Client: The target is the putative eae protein: MRNVKIHAIPSDYLSPPVQGSSFCTDMVSYDDYKKLEGMFIDVASENALLKKFIRESCYVFDGEQSDISDAYTPADQSPLMPSLEATKKFSTEMMAQGVHMYGMLTIRIGEQEQEESIIYAGKQALLYAEQLRNGDFEQ

The starting minibinder is: MSEIEELRRRIEEILRGGGKLSPEIRRLAEALLNILRFAEAGDRRSRERVARVLRESARRALRIARRRGDRVSEPFVEILEFFEEMGDLLML

Computed backbone of the complex, before any changes:
């Protein structure tokens, strides 16, 4: 993102105040933040699709000529497969944010309609968003 | 898989043509797209847990909205129907 502006704002203009050693705090606009976030989502989505393709369609030759049944291993089980932990962490956070937004909207509608069952459903979604972030959906 | 792709296309079409969506509904539709993108690539257990929460929550809310007889196309009812459909598809 080559057009991001950094604004210096007196630290005591913020609510809550930003802790720091300087009189001013560097800020970026929300719009510039969202543009960068969108680019990162696009890249992470492509990375996840590439991982899916590798998992479902790719094999690595690592056998000897005389043992054809051992010649190919699924590529995602090969030590040559790179780690994708940053992609996994980001994708988990994006899913958690989506579930959280859904939960908050559902709670708001349940409050507007005065329906406790809808409020309860929204609160359950918020709990699942936290479980996603904690990794409770992994072994 | 092709059903998840078609749901994605339907949500994208609404975002493209629905310039009259409230900012909240637009952001929620974008979040739905993120869930679809990353759940499709994720493991089955995590996908099913997210799907179950979305499906149950949407069904409870839709039952109440439909009982009230407000079948006018409200943005919330449409979003609930998308969440229910996504939950059904992610369970597969």
């Amino acid at each position: 993102m080559r057009n991001v502006k950094i604004h210096a704002i007196p630290s005591d203009y913020l609510s809550p105040p930003v802790q720091g050693s300087s009189f001013c705090t560097d800020m970026v606009s929300y719009d510039d933040y969202k543009k960068l976030e969108g680019m990162f989502i696009d890249v992470a989505s492509e990375n996840a699709l590439l991982k899916k393709f590798i998992r479902e369609s790719c094999y690595v030759f690592d056998g000897e000529q005389s043992d054809i049944s051992d010649a190919y291993t699924p590529a995602d089980q090969s030590p040559l497969m790179p780690s994708l932990e940053a992609t996994k962490k980001f994708s988990t956070e994006m899913m958690a944010q989506g579930v959280h937004m859904y939960g908050m909207l559902t709670i708001r509608i349940g409050e507007q309609e005065q329906e406790e069952s809808i409020i309860y459903a929204g609160k359950q979604a918020l709990l699942y968003a936290e479980q996603l972030r904690n990794g409770d959906f992994e072994q | 898989m092709s059903e998840i792709e078609e749901l994605r296309r339907r949500i994208e079409e609404i975002l493209r043509g629905g310039g009259k969506l409230s900012p909240e509904i637009r952001r929620l539709a974008e979040a739905l797209l993120n869930i679809l993108r990353f759940a499709e690539a994720g493991d089955r257990r995590s996908r099913e847990r997210v799907a179950r929460v979305l499906r149950e929550s949407a069904r409870r809310a839709l039952r109440i909205a439909r009982r009230r007889g407000d079948r006018v196309s409200e943005p919330f009812v449409e979003i609930l129907e998308f969440f229910e459909e996504m939950g059904d598809l992610l369970m597969l």

Consultant: Every structure and outcome here is a computed prediction, and no binding has been measured.

Client: With the starting binder as the template, our best design so far, is E24I predicted to bind better, worse or the same?

Consultant: Worse. Glu24, in the binder's second helix, forms a salt bridge with target Arg108. Isoleucine has no charge to offer, which may explain why no reliable pose emerges.

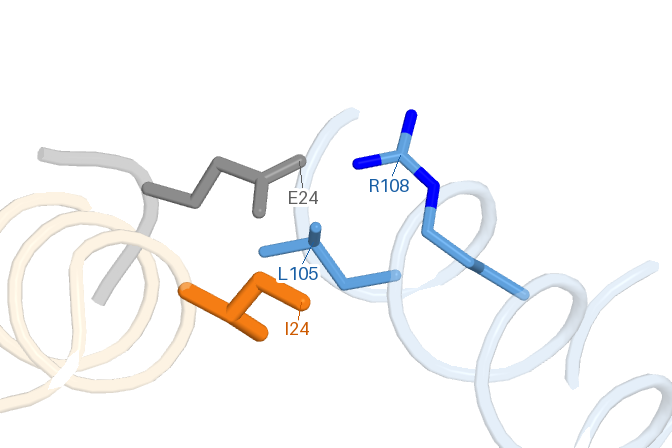
E24I near target Leu105 and Arg108, with the old side chain gray, the new one orange and target residues blue. Each close-up shows one of several predicted models, with close polar atoms joined by dashes; the discussion ignores those that don't recur across predictions.

Client: If the template acquires F38N, which way would binding move?

Consultant: Sharply downward, the prediction says. Phe38, also in helix 2, rests against target Ala44, Ser45, Phe90, Ser91, Met94 and Met95. With the smaller, polar asparagine, the binder has no dependable placement, so this template seems to rely on the ring's packing.

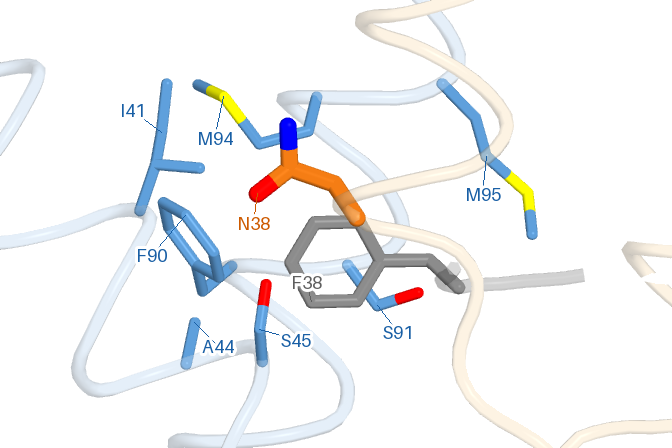
F38N among target Ala44, Phe90, Ser91, Met94 and Met95.

Client: Is predicted binding lower or higher after S46D/V72F?

Consultant: Higher, and this becomes the template. Loop residue Val72 has no lasting target contact, whereas phenylalanine reaches target Ile109, Glu113 and Ile118. In helix 3, Ser46 lies against target Phe137, while aspartate only grazes target Lys88. Binder Arg68 loses its bonds to target Glu113. Covering the isoleucines with a ring plausibly helps, but this step cannot separate the mutations.

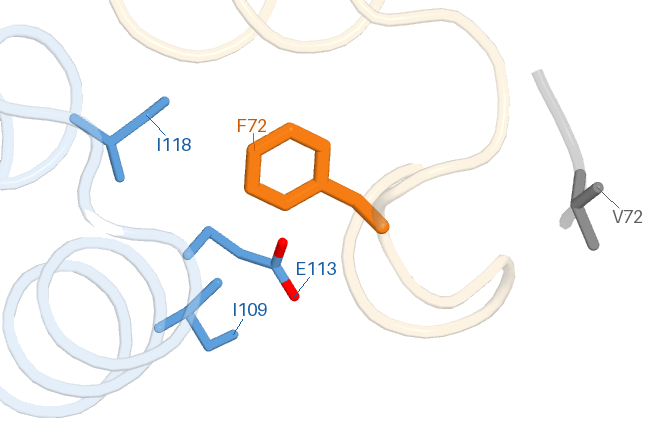
V72F beside target Ile109, Glu113 and Ile118, with the old binder overlaid on the new pose.

Client: True or false: F38H/A61K is expected to favor binding.

Consultant: False; it is predicted to disfavor binding strongly, leaving no trustworthy pose. Histidine puts a more polar ring in Phe38's largely hydrophobic site. Ala61, in helix 3, just brushes target Tyr102, Ile118 and Ala121, where lysine may be too long. We keep the template.

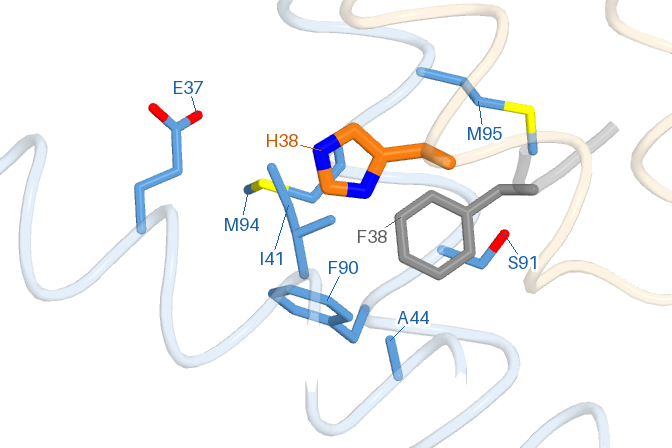
F38H among target Ile41, Phe90, Ser91, Met94 and Met95.

Client: Does R37Y/A39F/D43Q come out better, worse or the same?

Consultant: Far worse in the prediction, with no clear docking. In helix 2, tyrosine cannot keep Arg37's salt bridge to target Asp42, and phenylalanine adds bulk where Ala39 skims target Met95. Loop residue Asp43 lies against target Arg55, and glutamine removes its complementary charge. Any of these could contribute.

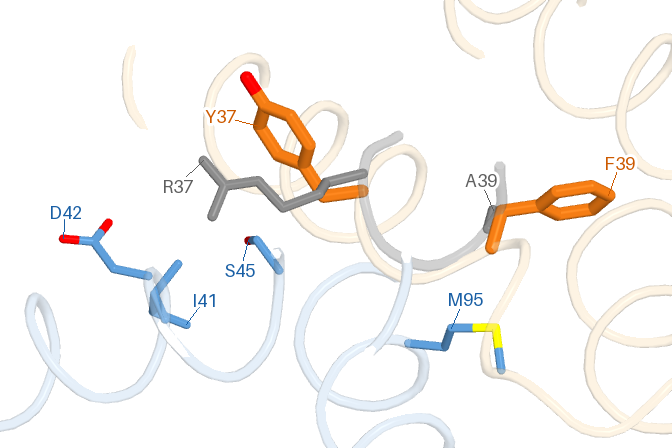
R37Y and A39F near target Ile41, Asp42, Ser45 and Met95.

Client: Suppose the template takes R71K. Where does predicted binding go?

Consultant: Probably nowhere. Loop residue Arg71 forms a salt bridge with target Glu113, and lysine preserves it while packing against that glutamate. Either positive side chain appears to serve. The template keeps arginine.

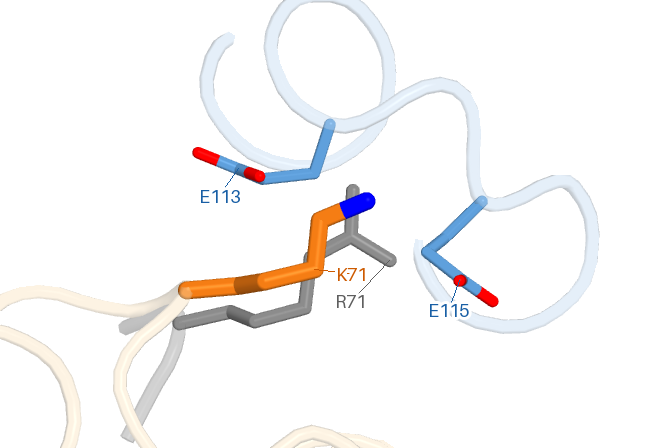
R71K beside target Glu113 and Glu115.

Client: Is binding modelled as lower or higher after E24K/R37N/R71Y?

Consultant: Much lower, and the pose is uncertain. Each mutation removes a salt bridge partner: Glu24 for target Arg108, Arg37 for target Asp42 and Arg71 for target Glu113. Lys24 could also repel the arginine. Lost charge pairing is a reasonable explanation, though each mutation's share is unknown.

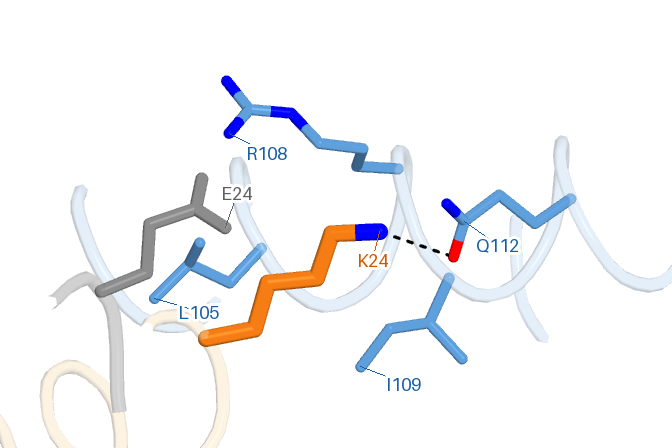
E24K near target Leu105, Arg108, Ile109 and Gln112.

Client: True or false: L28F/L54W/R68K should favor binding.

Consultant: False; predicted binding falls steeply. Leu28, in helix 2, touches target Met101 and Tyr102, but phenylalanine keeps only Tyr102. Leu54, in helix 3, grazes target Val99, while tryptophan finds no steady partner. In the loop, Lys68 retains Arg68's salt bridge to target Glu115 but loses the packing. The larger rings may fit poorly, since binder Ile35 also leaves target Gly98.

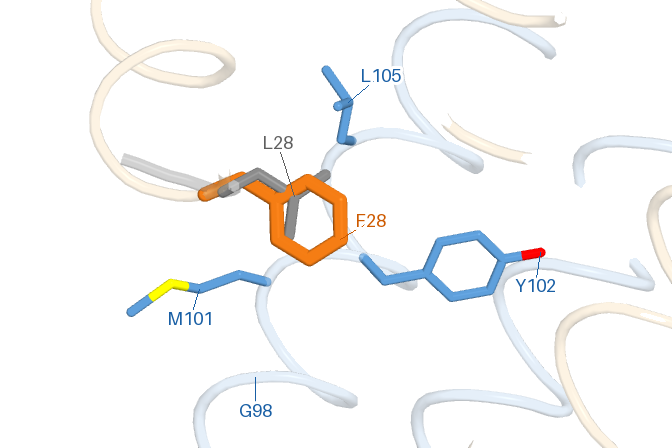
L28F near target Gly98, Met101, Tyr102 and Leu105.

Client: Is F38D/R60S better, worse or the same as the template?

Consultant: Much worse, as modelled. Of Phe38's broad contact patch, aspartate retains only target Ser91, and a charge is probably costly in such greasy surroundings. Arg60, in helix 3, lies along target Tyr120 and Ala121, while the short serine hardly reaches Ala121. Binder Arg37 also loses its salt bridge.

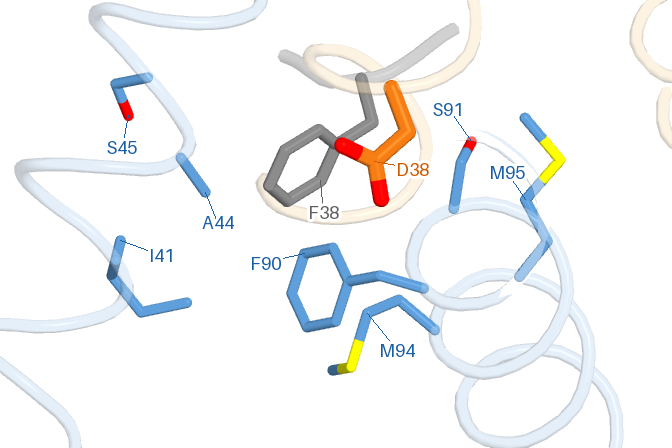
F38D among target Ile41, Phe90, Ser91, Met94 and Met95.

Client: Which way would R27A/V53M/A61R move binding?

Consultant: Far downward, by prediction, with no settled pose. Alanine shortens Arg27, in helix 2, which only skims target Met101. Val53, in helix 3, nestles against target Val99, Tyr128 and Leu132, where methionine may need more room. Position 61 again receives a long, charged residue, so crowding is possible there too.

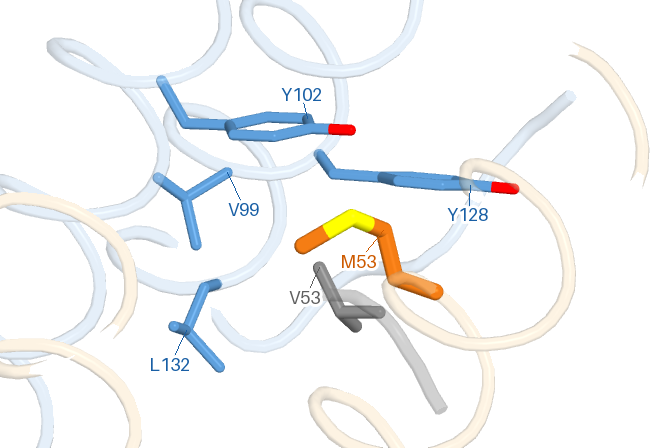
V53M near target Val99, Tyr102, Tyr128 and Leu132.

Client: Is expected binding lower or higher with I35L/A41R/V53I?

Consultant: Far lower, and the binder cannot be placed reliably. In helix 2, Ile35 sits against target Met95 and Gly98, and Ala41 against target Ala48 and Leu49. Leucine changes the branching at 35, arginine brings length and charge to 41, and isoleucine enlarges Val53. Arginine is the biggest chemical change, but its effect is not isolated.

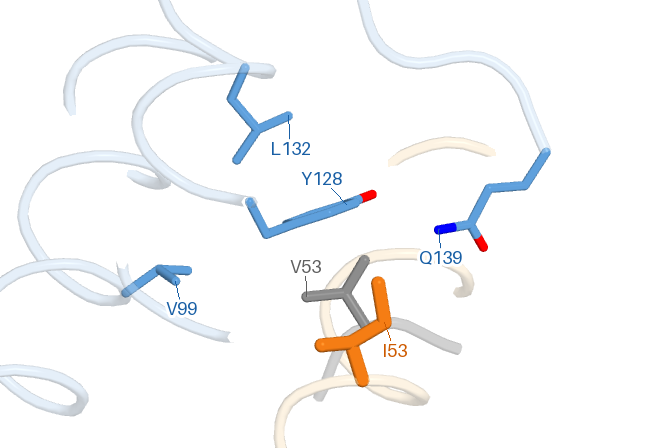
V53I near target Val99, Tyr128 and Leu132.

Client: True or false: I35V/A41M/L80G is predicted to favor binding.

Consultant: False; it is expected to weaken binding. Met41 keeps alanine's contacts and adds target Ser45, but Val35 loses target Gly98. Leu80, in helix 4, packs against target Tyr102, which glycine scarcely reaches. Glycine also tends to destabilize helices, so the losses may outweigh the added contact.

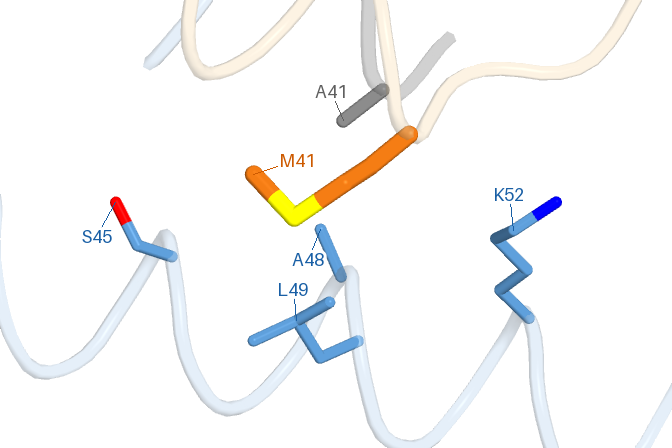
A41M beside target Ser45, Ala48, Leu49 and Lys52.

Client: How does I35V/F38Y compare: better, worse or the same?

Consultant: Worse, in the prediction. This time Val35 keeps target Gly98 and loses Met95, suggesting it is too short to span both. Tyr38 preserves much of phenylalanine's packing and gains a backbone hydrogen bond with target Ser91, but leaves target Ser45 and Met95. Binder Arg37's salt bridge goes too. The template stands.

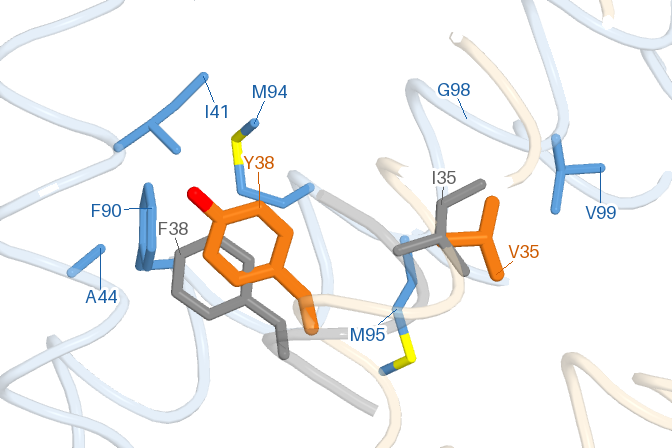
F38Y and I35V near target Ile41, Phe90, Met94, Met95 and Gly98.

Client: If the template acquires A41R/R71V/F72V, where does binding head?

Consultant: Steeply downward, the model suggests, without a credible pose. Arginine again replaces the small Ala41. Val71 cannot pair with target Glu113, and Val72 gives up the ring covering target Ile109 and Ile118. Both charge pairing and packing probably suffer.

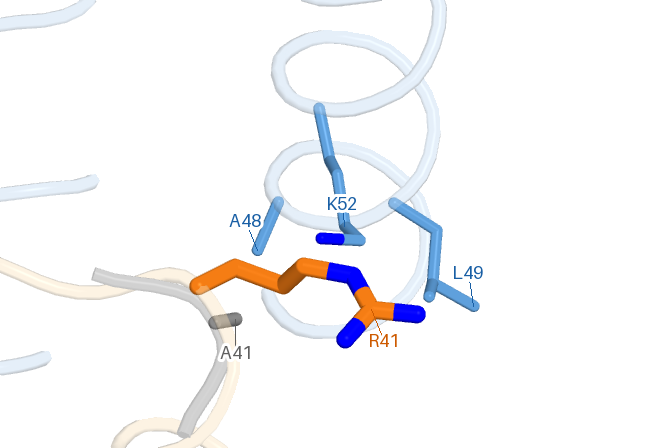
A41R near target Ala48, Leu49 and Lys52.

Client: Is computed binding lower or higher after F83Y?

Consultant: Higher, making this the template. Phe83, in helix 4, packs against target Tyr102, and tyrosine does likewise, so that contact does not explain the gain. The pose shifts: binder Glu24 and Leu28 meet target Leu105, and binder Ala31 meets target Gly98, while some contacts with target Met95 and Met101 disappear. The benefit may lie in this reseating.

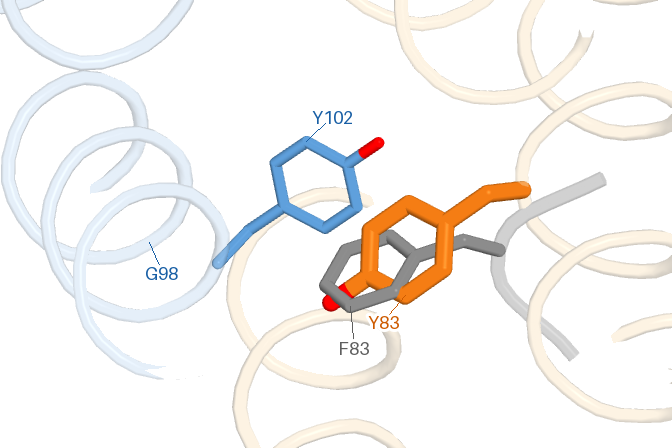
F83Y near target Gly98 and Tyr102.

Client: True or false: L32A/N34M/F38N would favor binding.

Consultant: True, as predicted, and these helix 2 mutations are kept. Neither Leu32 nor Ala32 has a steady target contact. Asn34 has none either, but methionine reaches target Met94 and Gln97. Asn38 gives up Phe38's contacts with target Ala44 and Phe90, keeps Ile41, Ser91 and Met94, and hydrogen-bonds to Ser91. F38N alone fares very badly on the starting binder, so context evidently matters. Met34 or the shifted pose may compensate, but no mutation here can be credited alone.

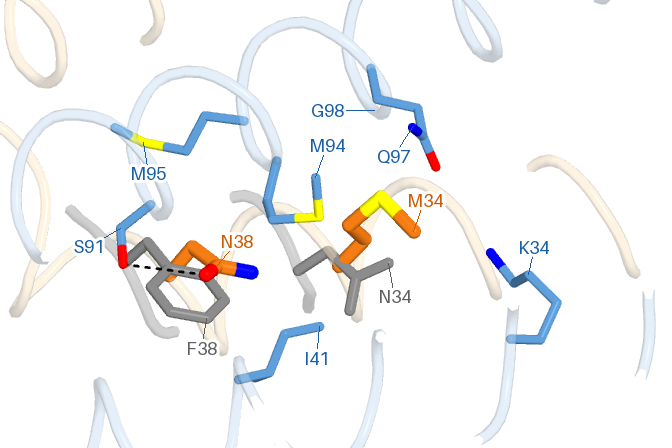
F38N and N34M near target Ile41, Ser91, Met94 and Gln97.

Client: Which design is best overall?

Consultant: The one carrying L32A/N34M/F38N/S46D/V72F/F83Y, which has a confidently modelled interface and is predicted to bind far better than the start: MSEIEELRRRIEEILRGGGKLSPEIRRLAEAALMILRNAEAGDRRDRERVARVLRESARRALRIARRRGDRFSEPFVEILEFYEEMGDLLML

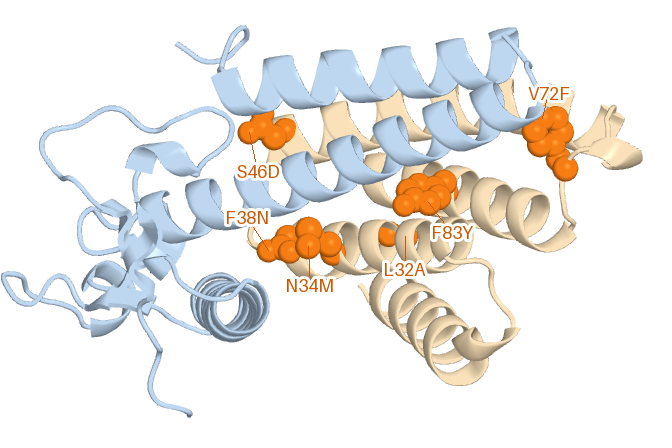
The final complex, with the target pale blue, the binder pale orange and side chains that differ from the start as orange spheres.

Client: What does this target want from a binder?

Consultant: The predictions favor hydrophobic cover along its helical face. Binder Leu28, Met34, Ile35, Val53 and Leu54 span target Met94 to Leu105 and reach Tyr128. Aromatics suit binder position 72, over target Ile109 and Ile118, and position 83, where tyrosine is preferred beside target Tyr102. Position 38 takes phenylalanine in the earlier templates, or a hydrogen-bonding asparagine in the final setting with Met34.

Around that core, the predictions favor positive residues at binder positions 37, 68 and 71, facing target Asp42, Glu115 and Glu113. Glutamate is preferred to isoleucine at 24, although it ends up packing on target Leu105 and Ile109 without its original salt bridge.

They argue against removing those charges, placing aspartate at 38, shortening Ile35 or Leu80, enlarging Leu28, Val53 or Leu54, and putting long, charged residues at 41 or 61. Most of these warnings come from combined mutations, so each remains tentative.